Side-chain recognition between a minibinder and a DUF3630 family protein

The target is a DUF3630 family protein from Chitinophagaceae.

Target sequence: MQTKNGYPEVVLAAPCESSFFYTTADWLRHEIGISFCNKEKQQNSIYWKFYFGTGIIVLKYDPSTGISLCPAQFANATIEEKAAFKMLTDTMEKANVLIS

Starting minibinder sequence: HLKPVPKKLIALVTNKNGEKRPVIITFLKREDELASYKATYINNDGKEKILPMTIPIEDVEDIKRQAVSVIAAFIKVKVIEELSEEIVLV

All structures and all effects of mutation described here come from computational prediction, and none has been measured.

Candidate 1. The binder with A73L is expected to bind the target less avidly than the template, meaning the best design so far, which at this point is the starting sequence. Binder Ala73 lies in the first helix and rests against target Phe20. With leucine there, the complex cannot be modelled reliably. A plausible reading is that the helix approaches the aromatic ring closely enough to suit a methyl group, leaving little room for more.

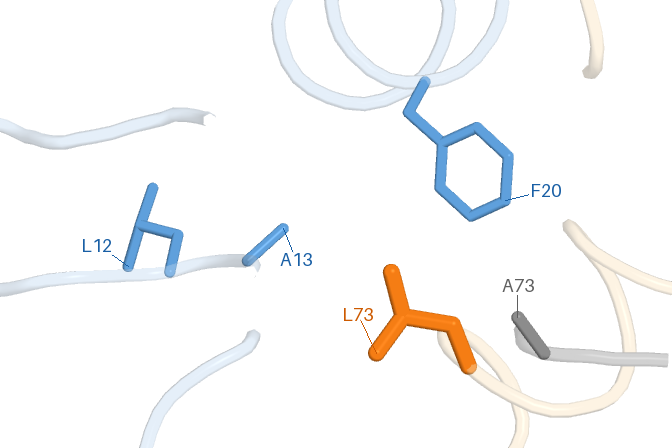
A73L with target Leu12, Ala13 and Phe20, showing the old side chain in gray, the new one in orange and target residues in blue. Only one of the repeated predictions is pictured each time, with dashes for its possible hydrogen bonds; the discussion ignores those that don't recur across predictions.

Candidate 2. With L34M/R65D, the binder is predicted to bind far more weakly than the template. Binder Leu34, in the third strand, leans on target Tyr22, while Arg65, in the first helix, forms a salt bridge with target Glu17. The mutant has no dependable binding geometry. Aspartate would face Glu17 with a like charge, an obvious liability, but its effect cannot be separated from that of the more flexible methionine.

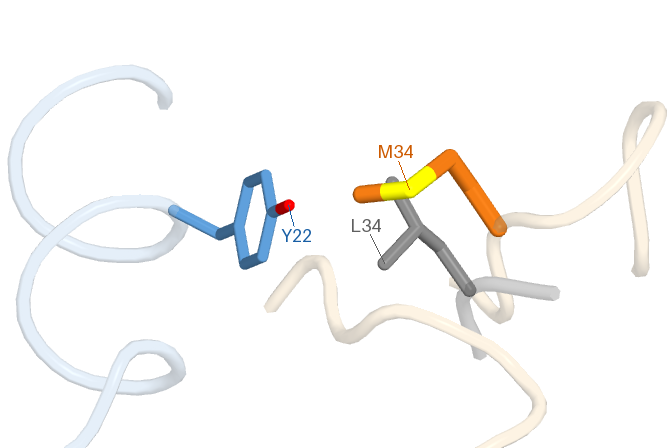
L34M beside target Tyr22, with the candidate superimposed on the template's pose.

Candidate 3. Against the template, R65Y is predicted to give a poorer binder. This time the salt bridge to target Glu17 is removed with no other mutation, and the binder's placement again becomes uncertain. Tyrosine is large and can donate a hydrogen bond, but it is neutral, which suggests that arginine's positive charge is what matters here.

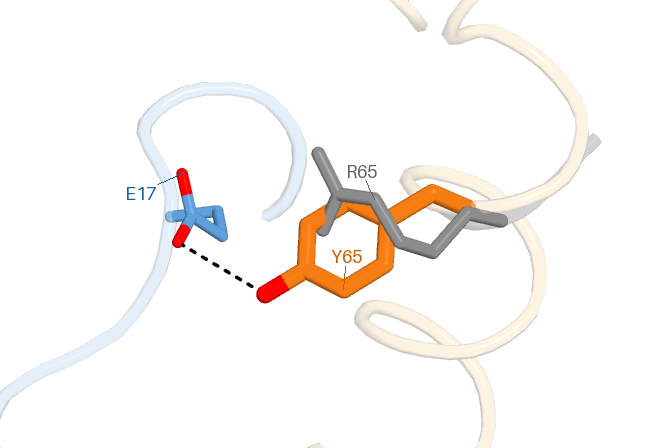
R65Y and target Glu17.

Candidate 4. As modelled, T54L likely makes a poorer binder than the template. Binder Thr54, in the fourth strand, touches target Tyr22, makes hydrogen bonds involving backbone with target Thr23 and Asp26, and also bonds to Asp26 through its side chain. Leucine has no hydroxyl to offer the carboxylate and lacks the beta branching that favors a strand. Either loss could explain why no clear docking emerges.

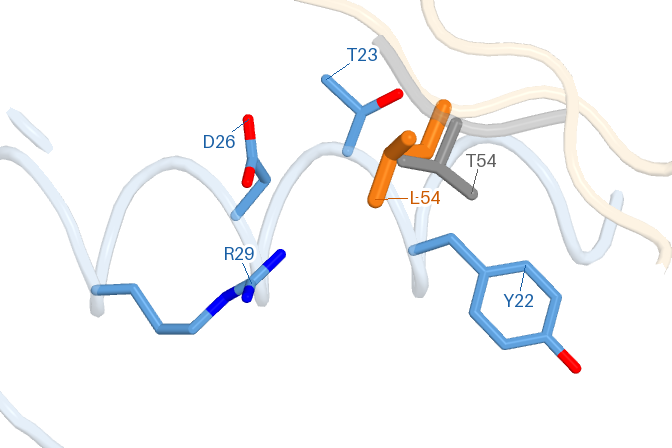
T54L among target Tyr22, Thr23, Asp26 and Arg29.

Candidate 5. The binder with T54M/V70N is expected to bind less avidly than the template. Methionine, like leucine, removes the hydroxyl that binder Thr54 presents to target Asp26. Asparagine puts a polar amide in the first helix, where Val70 sits against target Phe20 and Thr23. Both mutations are plausibly harmful, but the modelled complex is too uncertain to show new contacts, and neither can be singled out.

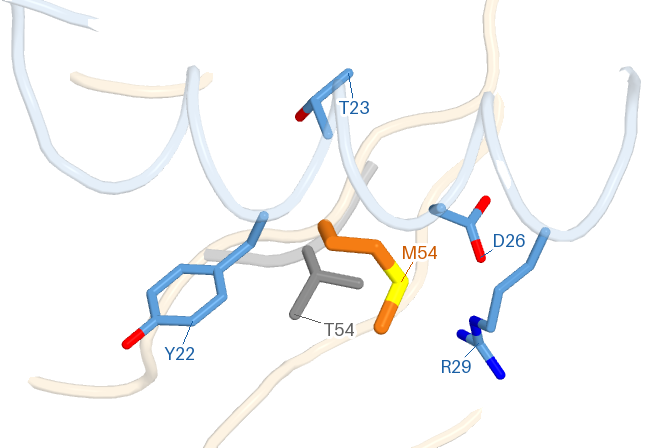
T54M with target Tyr22, Thr23, Asp26 and Arg29.

Candidate 6. Carrying V70S, the binder is computed to bind much more weakly than the template. The methyl groups of binder Val70 supply a nonpolar surface for target Phe20 and Thr23, and with serine the binder finds no convincing position. A smaller, polar side chain probably leaves a gap beside the ring and buries a hydroxyl that would be better off in water.

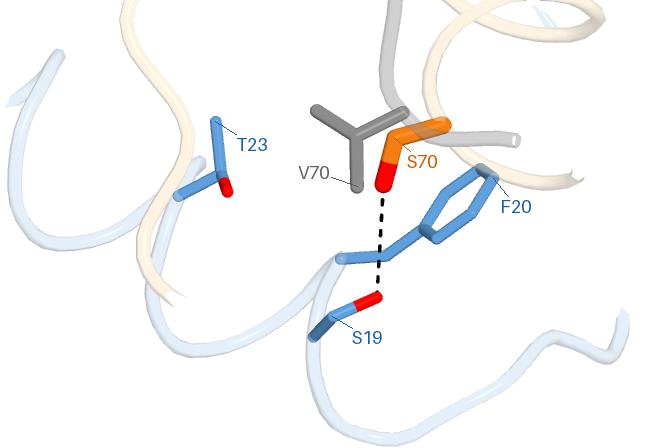
V70S facing target Ser19, Phe20 and Thr23.

Candidate 7. Relative to the template, L34Y/F74Y is predicted to leave a far poorer binder. In the template, binder Leu34 meets target Tyr22, and Phe74, in the first helix, nestles among target Phe20, Thr23 and Ile99. No trustworthy arrangement is found for the mutant. An added hydroxyl at position 74 may be hard to bury in these largely nonpolar surroundings, or a ring at position 34 may crowd Tyr22; the pair does not distinguish these explanations.

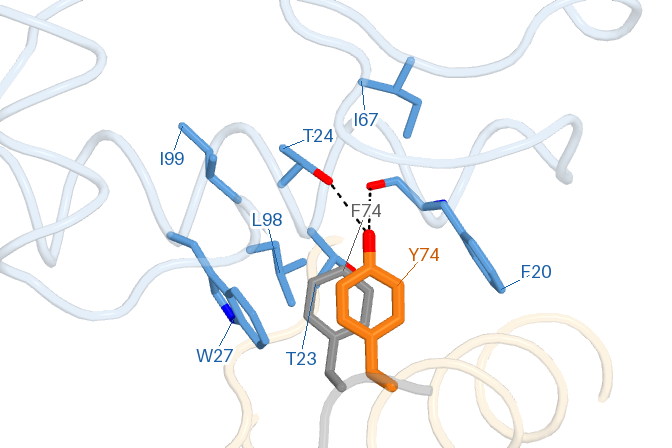
F74Y with target residues including Phe20, Thr23, Trp27 and Ile99.

Candidate 8. P56Q is predicted to make a far poorer binder than the template. Binder Pro56, in the fourth strand, lays its ring against target Ser19 and Tyr22, whereas the glutamine variant cannot be placed with assurance. Proline provides a compact nonpolar surface and restrains the backbone, and a long, flexible, polar side chain presumably gives up both advantages.

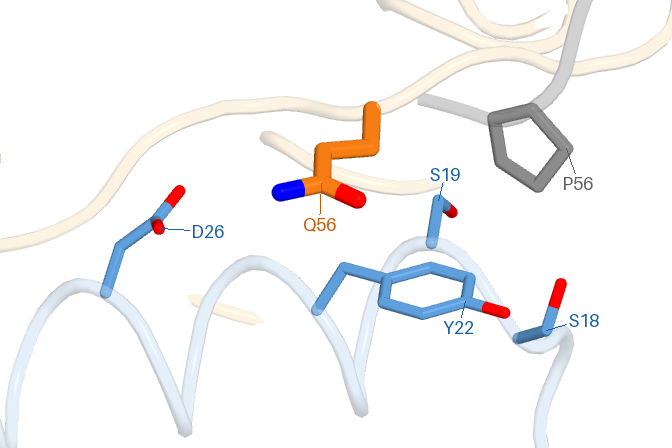
P56Q overlaid on the template's pose, with target Ser18, Ser19, Tyr22 and Asp26.

Candidate 9. The binder with A11V/E82D is expected to bind more avidly than the template. Binder positions 11 and 82 lie in the first and fifth strands, and neither makes lasting contact with the target before or after mutation, so the contacts do not explain the gain. Valine suits strands better than alanine and might steady the fold, though the aspartate could equally be responsible. This candidate becomes the template, and both mutations are carried forward.

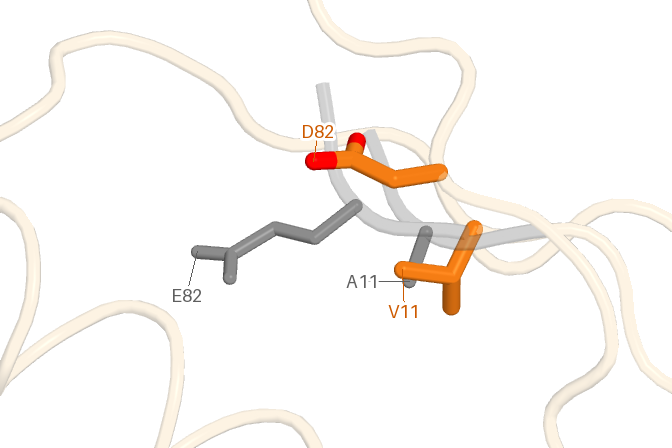
A11V/E82D, with no target residue near enough to be drawn.

Candidate 10. With V70W/F74I, the binder is predicted to bind far more weakly than the new template. There, binder Val70 touches target Ser19, Phe20 and Thr23, and binder Phe74 touches target Phe20, Thr23, Thr24 and Ile99. The mutations reverse the order of a branched and an aromatic side chain one helical turn apart, and a well-defined complex no longer appears. Both replacements are hydrophobic, so this patch seems to select for shape as well as nonpolar character.

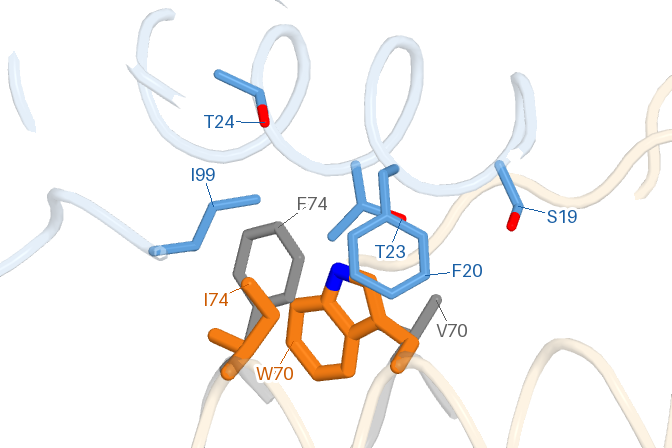
V70W/F74I superimposed on the template's pose, with target Ser19, Phe20, Thr23, Thr24 and Ile99.

Candidate 11. Against the template, L34K/A73I is predicted to make a much poorer binder. Lysine brings a charge to the place where binder Leu34 meets target Tyr22, and isoleucine adds bulk where binder Ala73 meets target Phe20. Their new contacts cannot be assigned reliably. Crowding at position 73 would agree with A73L, although the lysine may contribute too.

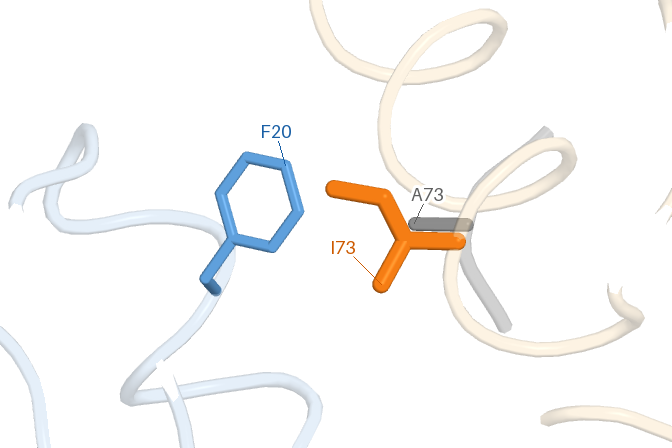
A73I next to target Phe20.

Candidate 12. As modelled, E48K likely leaves the binder on par with the template. Binder position 48, in the fourth strand, has no persistent target partner as either glutamate or lysine, which may be why a charge reversal is tolerated. Elsewhere, binder Met53 loses touch with target Thr23, and binder Gln66 with target Glu17, at no evident cost. The mutation is not retained.

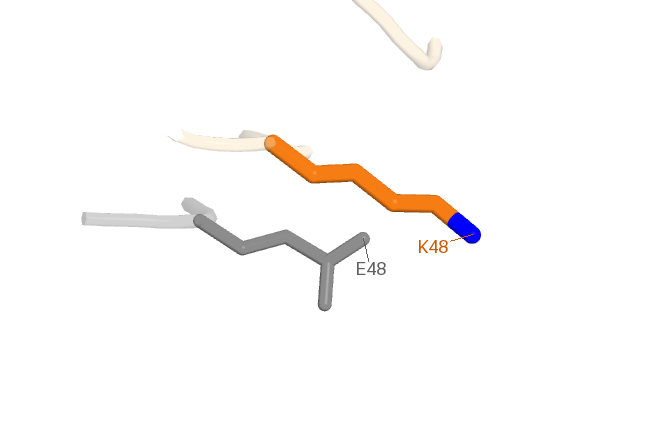
E48K, with no target residue within drawing range.

Candidate 13. The binder with A73T should, by prediction, bind less avidly than the template. Binder Thr73 still lies against target Phe20, as alanine does, so keeping a contact does not guarantee keeping its quality. Leucine and threonine differ in polarity, yet each is unfavorable as a single mutation, making their greater size the simplest shared explanation.

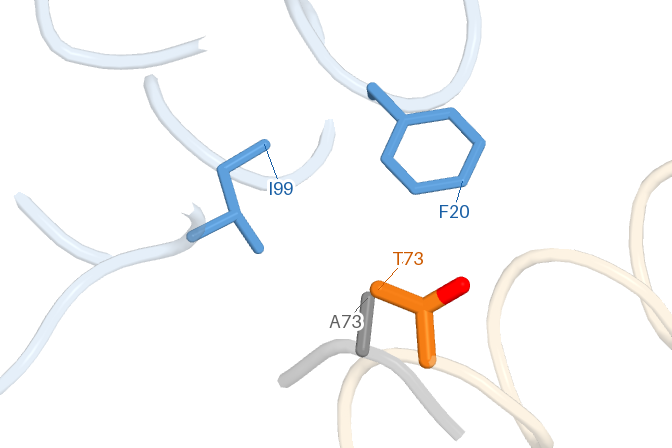
A73T with target Phe20 and Ile99.

Candidate 14. Carrying I55A, the binder is computed to bind far more weakly than the template. Binder Ile55, in the fourth strand, contacts only target Ser19, yet trimming it to alanine leaves the mode of binding unresolved. The penalty seems large for so modest a contact. Isoleucine may also brace the strand that presents its neighbors, Thr54 and Pro56, to the target.

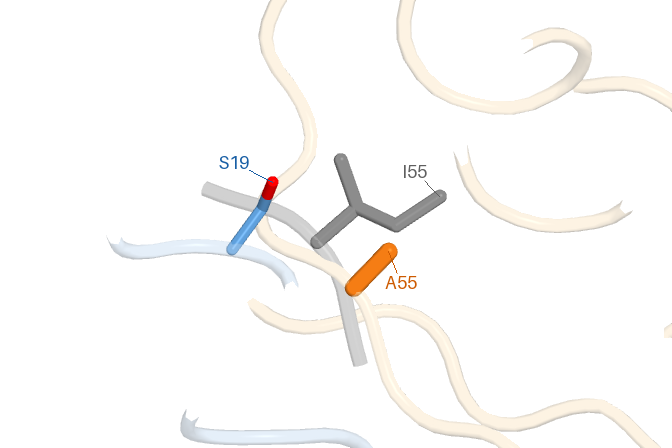
I55A beside target Ser19.

Candidate 15. Compared with the template, P52A/R65Q is predicted to yield a poorer binder. Binder Pro52, in the fourth strand, rests on target His30, while alanine only grazes target Thr23, Asp26 and His30. Binder Gln65 gives up the salt bridge to target Glu17 and finds no regular partner. In addition, binder Phe74 trades target Ile99 for Leu98, and binder Asp62 no longer sits near the like charge of Glu17. Any relief from that repulsion appears insufficient. The lost salt bridge fits the result for R65Y, but looser packing at position 52 may share the blame.

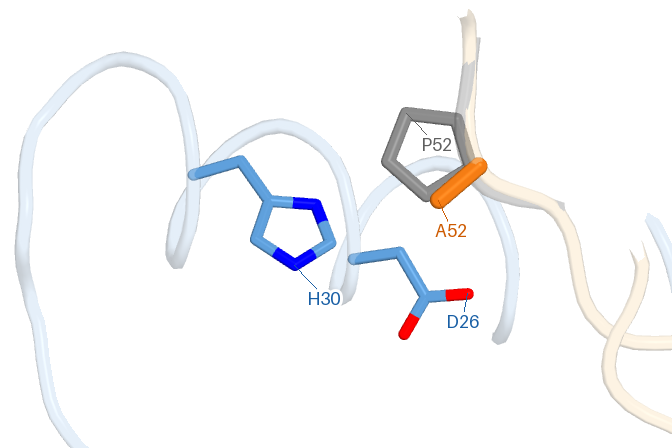
P52A with target Asp26 and His30.

Candidate 16. P52F is expected to make a far better binder than the template. Binder Pro52 contacts only target His30 in the template, whereas phenylalanine lies against both Asp26 and His30. These target residues are one helical turn apart, and a broad ring can plausibly cover both, with a favorable aromatic interaction at the histidine. Replacing proline may also let the strand adopt a more regular backbone. The mutation is kept.

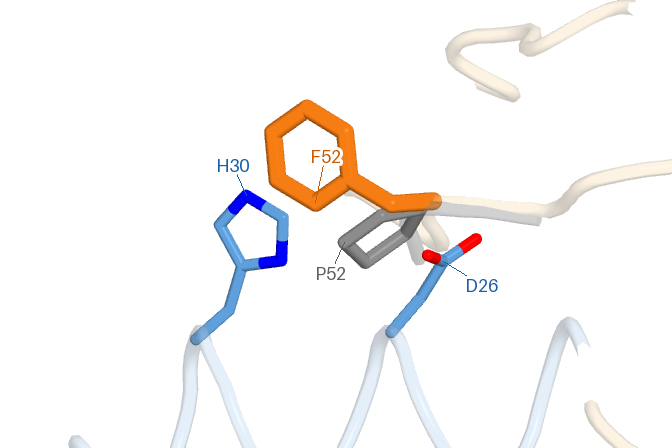
P52F with target Asp26 and His30.

The best design overall is candidate 16, which carries A11V/P52F/E82D. Its interface is modelled with confidence, and it is predicted to bind far better than the starting design.

Final sequence: HLKPVPKKLIVLVTNKNGEKRPVIITFLKREDELASYKATYINNDGKEKILFMTIPIEDVEDIKRQAVSVIAAFIKVKVIEDLSEEIVLV

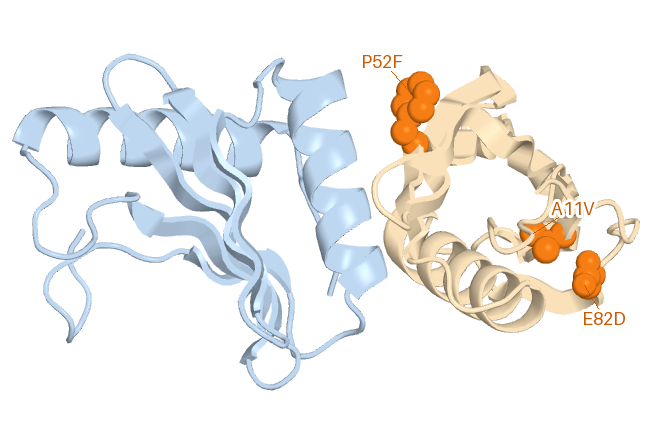
The whole final complex, with the target in pale blue, the binder in pale orange and the side chains changed by A11V/P52F/E82D as orange spheres.

The predictions favor a binder that sets a strand and a helix against the target's helical surface from Ser19 to His30. On the binder's strand, they favor an aromatic ring at position 52 for target Asp26 and His30, threonine at 54 for hydrogen bonding to Asp26, and Ile55 and Pro56 against target Ser19, with the proline also reaching Tyr22. On the binder's helix, they favor a positive charge at 65 opposite target Glu17 and a closely fitted nonpolar group around target Phe20: compact Val70, small Ala73 and aromatic Phe74. Binder Leu34 covers target Tyr22, although it and Phe74 are mutated only alongside other residues, so their individual requirements are less certain.

The final model also has binder Met53 against target Thr23, and hydrogen bonds from binder Gln66 to target Ser19 and from binder Lys76 to the backbone of target Leu98, none of them tested by mutation. Away from the interface, A11V/E82D is favored as a pair. The predictions argue against enlarging binder position 73, making 70 polar, removing the hydroxyl at 54 or the positive charge at 65, shortening Ile55, and replacing Pro56 with a flexible polar residue.